# Tuning an antibody against a DUF3240 protein

The target is a DUF3240 domain-containing protein from Pseudomonadota: MTKRLDACLTLILPKGLEARILDKLLQHPEWVGPFNTHRVEGHGDPGGIESPREQVRGRAERVRIEILMDASHVAELLQELRSELPSPDVAWWLSPVLDSGALA

The starting binder is an antibody Fv, its heavy and light chains each numbered sequentially: VH: QVQLVQSGAEVKKPGASVKVSCKAFGYTFTRSVIHWVRQAPGQGLEWVGWIDPKYDNTNYAQKFQGRVTMTRDTSISTAYMELSRLRSDDTAVYYCARNDGDTVVAEIWGQGTMVTVSS VL: DIQMTQSPSSVSASVGDRVTIACRASESITDALNWYQQRPGKAPQLLIYAADDLHSGVPSRFSGSGSGTDFTLTINSLQPEDFATYYCQQSLHLPETFGGGTKLEIK

Structure prediction before any mutation:
């Protein structure tokens, strides 16, 4: 394997950013391995609820993207996202990956 | 209650600069990108660029790169667009607009600022 | 830049009519297509986002459809307040380009 998949980058973001982020990930097959998306409900930050729809329900609808990738390129990916996205409302965290592979 | 209020109309000569302001009310200013969009008389909408007021990051349409500067003052919840070396074809109404926090699409628009460039 | 082509450039219609406006992107924009209404002398107002989702407070007579490159705005049972100019806009890639507009006039 010529690319190390030794980190999981997790992003939490508004649904409206999903398409842009997925497109960016597909532009970097040399950094990024498998990734997946989930719909989640945000809790604990009332300031993140600004749309009238979210304010009625009292919670934020978010997308979580989990990205298995090369840890040495995480900073570069985050910088591209920061410079190109139309929203500052993206949380992220990074987790080490001890090992990975396809079962078959 | 969410509102964007822009500065008043401007008349400028070719070669001058103009700075339009956009003051935000009723939401946390630093949580939404501010777009700038212009419309020449009788014409369609043209995206000029945006500013992320939290990080002071900007993106400009290539057509305006080098002539436009977008800034903000977070202490008074105000965004600015400055356009330099004005030409007659810069005559337009200039709008600011903020993104919705969920859809990330411009939903709240200012009233527009007419900028007239004439000799 | 992604070119957005609207057709027709204008349409005349009567109250109660069904009107359809087309928008075509020069390359795939997935479903990142938004529709705006602009009444004379007013700022644009968001009608539809993500190709087919109605913005809050927009009457149900408005609907959107399409994905990829071809999109449609439909107004069922046209009302007097619907005489305006309509713009499509793509929000997938920078710059966020608009179509040329479709002016809807009373017959």
């Amino acid at each position: 394997m010529t690319k190390r998949l030794d980190a999981c980058l997790t992003l939490i973001l508004p649904k409206g950013l999903e398409a842009r982020i997925l497109d960016k990930l597909l532009q970097h097959p040399e950094w990024v391995g498998p990734f997946n998306t989930h719909r989640v409900e945000g809790h604990g930050d009332p300031g993140g609820i600004e749309s009238p729809r979210e304010q009625v329900r009292g919670r934020a609808e978010r997308v979580r993207i989990e990205i298995l990738m090369d840890a040495s390129h995480v900073a570069e990916l985050l910088q591209e996202l920061r410079s190109e996205l139309p929203s500052p409302d993206v949380a992220w965290w990074l987790s080490p990956v001890l090992d990975s592979g396809a079962l078959a | 209650q969410v509102q964007l209020v822009q500065s008043g109309a401007e008349v400028k000569k070719p070669g001058a600069s103009v700075k339009v302001s956009c003051k935000a009310f009723g939401y946390t200013f630093t949580r939404s990108v501010i777009h700038w969009v212009r419309q020449a008389p009788g014409q369609g909408l043209e995206w000029v660029g945006w500013i992320d007021p939290k990080y002071d990051n900007t993106n400009y349409a290539q057509k305006f790169q080098g002539r436009v500067t977008m800034t903000r003052d977070t202490s008074i919840s105000t965004a600015y667009m400055e356009l330099s070396r004005l030409r007659s074809d810069d005559t337009a109404v200039y709008y600011c607009a903020r993104n919705d926090g969920d859809t990330v699409v411009a939903e709240i628009w200012g009233q527009g600022t007419m900028v007239t460039v004439s000799s | 830049d992604i070119q957005m082509t609207q057709s027709p450039s204008s349409v005349s219609a009567s109250v109660g009519d069904r009107v359809t406006i087309a928008c075509r992107a020069s390359e795939s924009i997935t479903d990142a297509l938004n529709w705006y209404q602009q009444r004379p002398g007013k700022a644009p107002q968001l009608l539809i986002y993500a190709a087919d989702d109605l913005h809050s407070g927009v009457p149900s007579r408005f609907s959107g459809s399409g994905s990829g490159t071809d999109f449609t705005l439909t107004i069922n049972s046209l009302q007097p307040e619907d005489f305006a100019t309509y713009y499509c806009q793509q929000s997938l890639h920078l710059p966020e380009t608009f179509g040329g507009g479709t002016k809807l006039e009373i017959k």

The site includes a target helix carrying G16, R20 and D23, a proline-rich stretch from R82 to D89, and charged neighbours such as E50 and R62. All structures and binding effects here are computed, not measured, and could be mistaken. Each design is compared with the working design, the best so far.

## Heavy G101R and light E96D

Problem: Do these mutations reduce predicted affinity?

Solution: No, they raise it, and both enter the working design. Heavy G101 only grazes the target, whereas arginine reaches target D89 for a salt bridge, despite lying near the positive target R62. Heavy D102 gains a bridge to that R62, and the shortened light D96 keeps its bridge to target R20. The added charge pairs plausibly help, though neither mutation is tested alone.

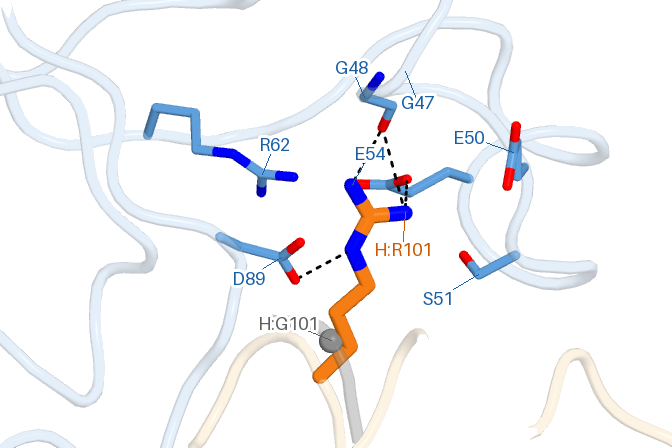
Heavy G101R, with the old residue gray, the new one orange, and target residues including E50, R62 and D89 blue. Only one of the repeated predictions is pictured each time, with dashes for its possible hydrogen bonds; the text goes by what most predictions agree on, which may be fewer bonds.

## Heavy T28N and D102R

Problem: This variant and the working design are predicted to bind about equally. True or false?

Solution: False; the variant is predicted to bind worse. Heavy 28 stays peripheral. Heavy R102 keeps the backbone hydrogen bond to target G16 but loses aspartate's salt bridges to target R57 and R62, making charge reversal the likelier culprit.

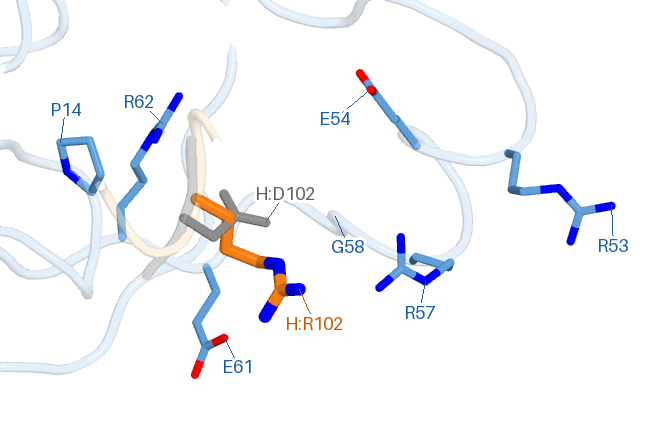
Heavy D102R with target R53, R57, E61 and R62.

## Heavy Y55I and D100E

Problem: Is this pair predicted to be beneficial, detrimental or neutral?

Solution: Strongly detrimental. Beforehand, heavy Y55 rests against target P88 and heavy D100 pairs with target R53. The variant cannot be placed reliably on the target, so its contacts are unknown and neither mutation can be singled out.

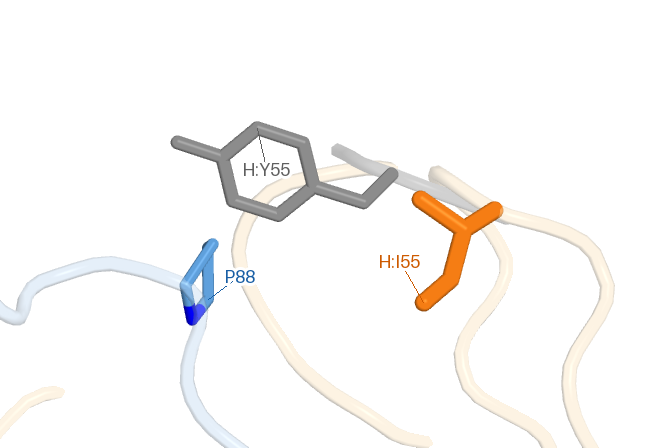
Heavy Y55I with target P88.

## Heavy R101L and T103H

Problem: Do these mutations lower modelled affinity?

Solution: Yes, they lower it. Leucine at heavy 101 cannot keep the salt bridge to target D89, and bridges from heavy R31 to target E50 and heavy D102 to target R62 also disappear. Heavy 103 goes from brushing target G16 to lying against target K15, apparently too little compensation.

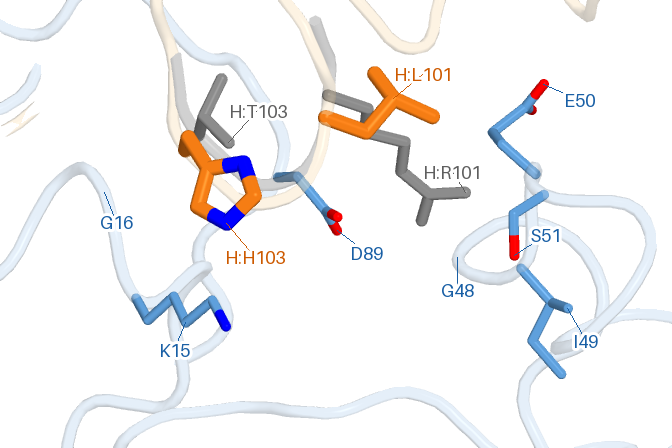
Heavy R101L and T103H with target K15, G16, E50 and D89.

## Heavy Y55E

Problem: Heavy Y55E leaves expected binding about the same. True or false?

Solution: False; expected binding weakens. Tyrosine covers target P88, while glutamate finds no lasting partner. Heavy R101 picks up contacts with target G47 and E50, but heavy R31 loses its bridge to the latter. Aromatic rings stack well on proline, so the lost packing probably matters.

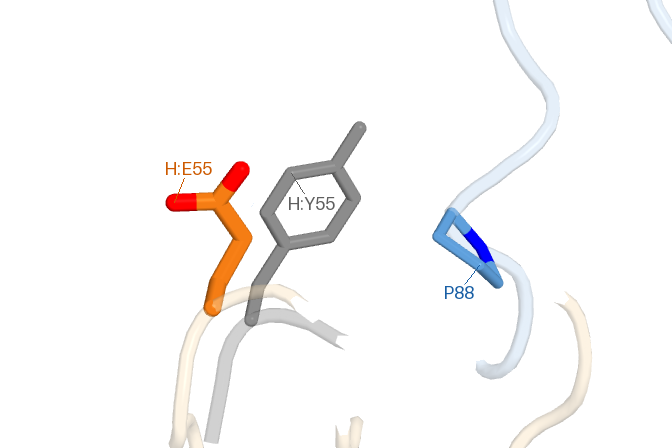
Heavy Y55E with target P88.

## Heavy R31Y and N99V

Problem: Which prediction fits this pair: beneficial, detrimental or neutral?

Solution: Detrimental. Heavy 31 trades a salt bridge with target E50 for packing against target G47. Heavy N99 donates a hydrogen bond to the backbone of target P86, which valine's side chain cannot do. Either loss could contribute.

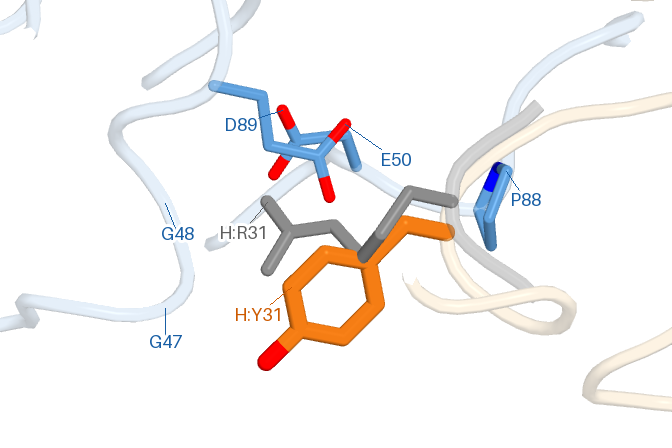
Heavy R31Y with target G47, E50 and D89.

## Heavy N57R

Problem: Does heavy N57R reduce predicted affinity?

Solution: No, it raises it, and the mutation is kept. Asparagine hardly reaches target R82. Arginine lies against it and hydrogen-bonds to the backbone of target R82, L85 and S87. A long side chain rich in donors seems well matched to these carbonyl oxygens.

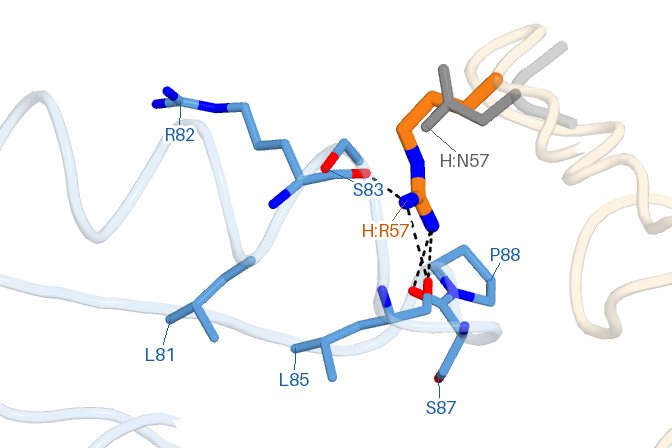
Heavy N57R with target R82, L85 and S87.

## Heavy T58Q

Problem: This variant and the working design have similar computed affinity. True or false?

Solution: True, so threonine stays. It has no persistent target contact, and glutamine only skims target S83. A new hydrogen bond from heavy R101 to the backbone of target G48 brings no evident benefit.

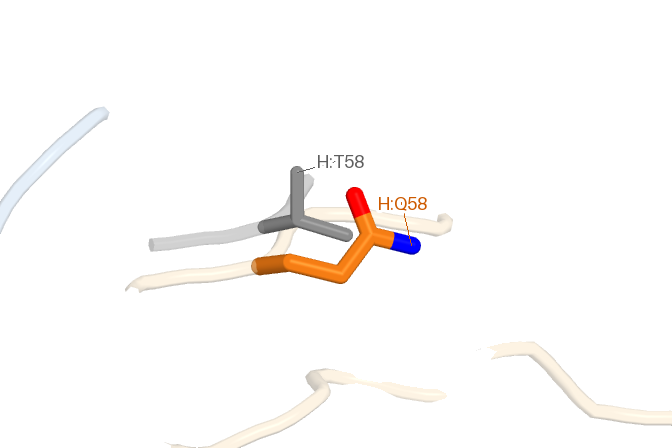
Heavy T58Q, with no target residue near enough to draw.

## Heavy D102E and E107D

Problem: Is the modelled effect beneficial, detrimental or neutral?

Solution: Neutral, and neither mutation is kept. Heavy 102 retains its backbone bond to target G16, losing both a salt bridge to target R53 and an unfavorable approach to target E54, changes that may cancel. Heavy 107 has no stable target contact in either form.

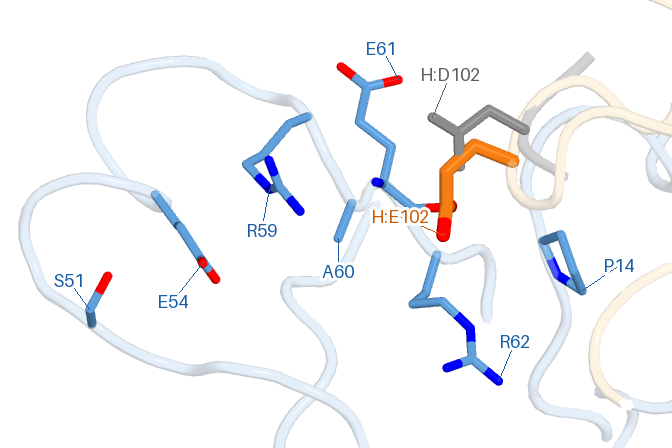
Heavy D102E with target E54, E61 and R62.

## Light S91N and H93R

Problem: Do these mutations weaken expected binding?

Solution: No, they strengthen it, and both join the working design. Light 93 exchanges a hydrogen bond to target Q27 for a salt bridge with target D23. Light N91 keeps the backbone bond to target R20 and adds packing against it. That arginine loses its bridge to light D96 but gains a bond to the backbone of heavy V104. Either mutation, or both, may supply the gain.

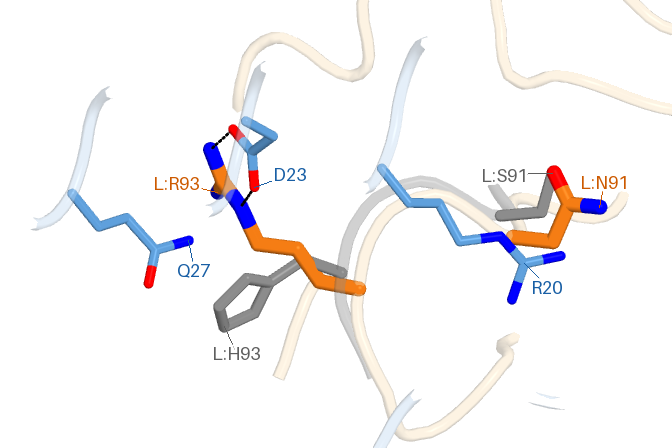
Light S91N and H93R with target R20, D23 and Q27.

## Heavy V104Q

Problem: Heavy V104Q makes little difference to predicted binding. True or false?

Solution: False; predicted binding is far worse. Valine nestles among target P14, G16, L17 and P86. Glutamine gains a hydrogen bond to target S87 but gives up the prolines and the backbone bond to target R20. This largely nonpolar patch appears to prefer a compact hydrophobic side chain.

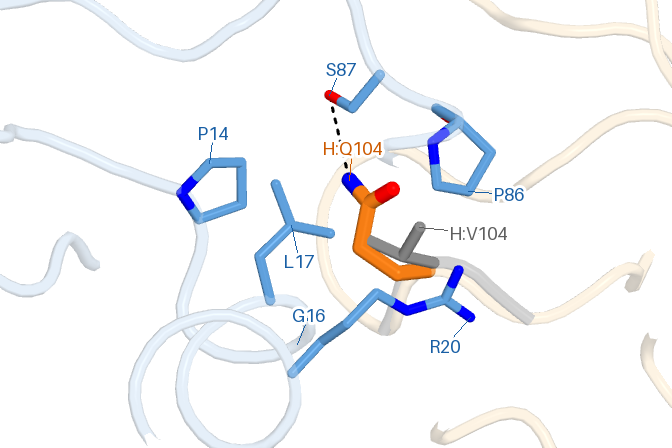
Heavy V104Q with target P14, L17, P86 and S87.

## Heavy N99S

Problem: Is heavy N99S computed to be beneficial, detrimental or neutral?

Solution: Severely detrimental. The shorter serine loses the hydrogen bond to the backbone of target P86, and the binder shifts. Heavy W50, K54 and R57 lose contacts with target E84, P88 and S87, respectively, suggesting that asparagine holds this whole region in register.

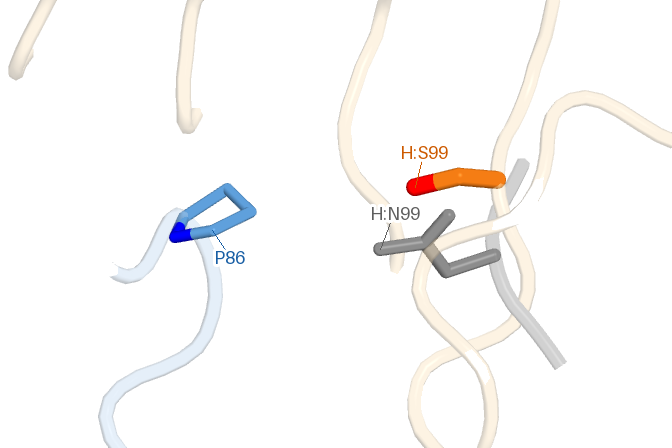
Heavy N99S with target P86.

## Heavy Y27S and light R93E

Problem: Does this pair reduce modelled affinity?

Solution: Yes, it reduces it. Heavy 27 loses only a glancing contact with target E50. Light E93 hydrogen-bonds to target Q27 but puts a negative charge against target D23, where arginine makes a salt bridge. Repulsion is a reasonable explanation, although contacts around target R20 also rearrange.

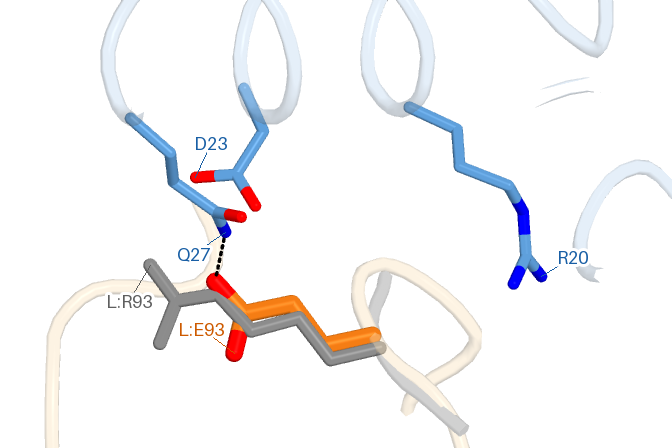
Light R93E with target R20, D23 and Q27.

## Heavy R98K and T103Q

Problem: This variant is expected to bind about as well as the working design. True or false?

Solution: True, and the working design stands. Neither side chain at heavy 98 engages the target consistently. Heavy 103, previously just brushing target G16, gains a hydrogen bond to target E61, perhaps offset by light N91 losing its packing against target R20.

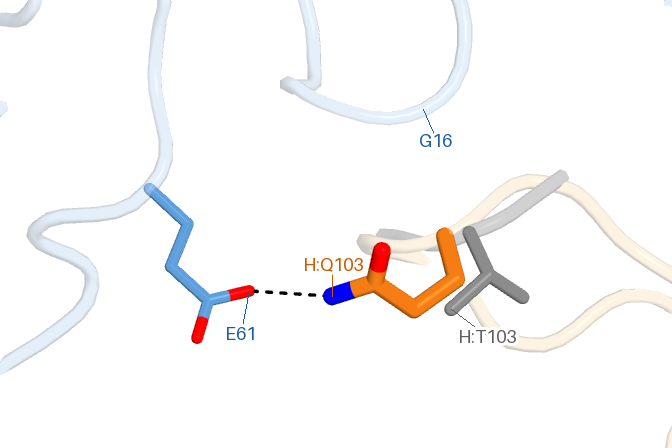
Heavy T103Q with target G16 and E61.

## Heavy R31S

Problem: Is the predicted effect of heavy R31S beneficial, detrimental or neutral?

Solution: Neutral, so arginine remains. It hydrogen-bonds to the backbone of target P46 and leans on target G47, while serine only grazes target P88 and D89. Heavy R57 gains packing against target R82, but the contacts do not clearly explain the tolerance.

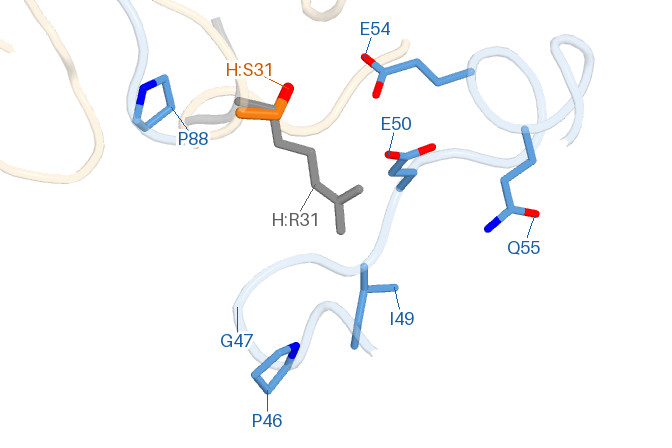
Heavy R31S with target P46, G47 and P88.

## The best design

The best design carries heavy N57R and G101R with light S91N, H93R and E96D. It has a confidently modelled interface and is predicted to bind far better than the start.

Its sequence is: VH: QVQLVQSGAEVKKPGASVKVSCKAFGYTFTRSVIHWVRQAPGQGLEWVGWIDPKYDRTNYAQKFQGRVTMTRDTSISTAYMELSRLRSDDTAVYYCARNDRDTVVAEIWGQGTMVTVSS VL: DIQMTQSPSSVSASVGDRVTIACRASESITDALNWYQQRPGKAPQLLIYAADDLHSGVPSRFSGSGSGTDFTLTINSLQPEDFATYYCQQNLRLPDTFGGGTKLEIK

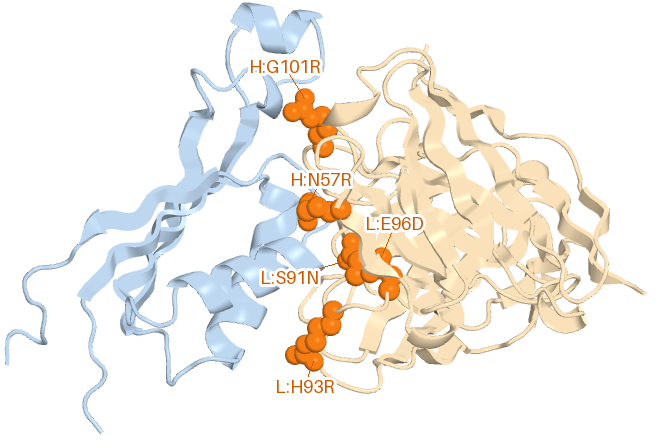
The final complex, with the target pale blue, the binder pale orange and side chains that differ from the start as orange spheres.

## What this target wants

Along target R82 to P88, the predictions favor donors that reach the backbone, namely asparagine at heavy 99 and arginine at heavy 57, plus tyrosine at heavy 55 against target P88. They also favor a compact, hydrophobic valine at heavy 104, between target P14, L17 and P86. Single mutations support each of these choices.

The evidence on charge comes from paired mutations and is less certain. It favors arginine at heavy 101 and light 93, facing target D89 and D23, and an acid at heavy 102. Light N91 and D96 accompany those gains, while heavy 31, 58, 98 and 107 tolerate at least some change.

The predictions argue against shortening heavy 99, making heavy 104 polar, removing the ring at heavy 55, or reversing the charge at heavy 102 or light 93.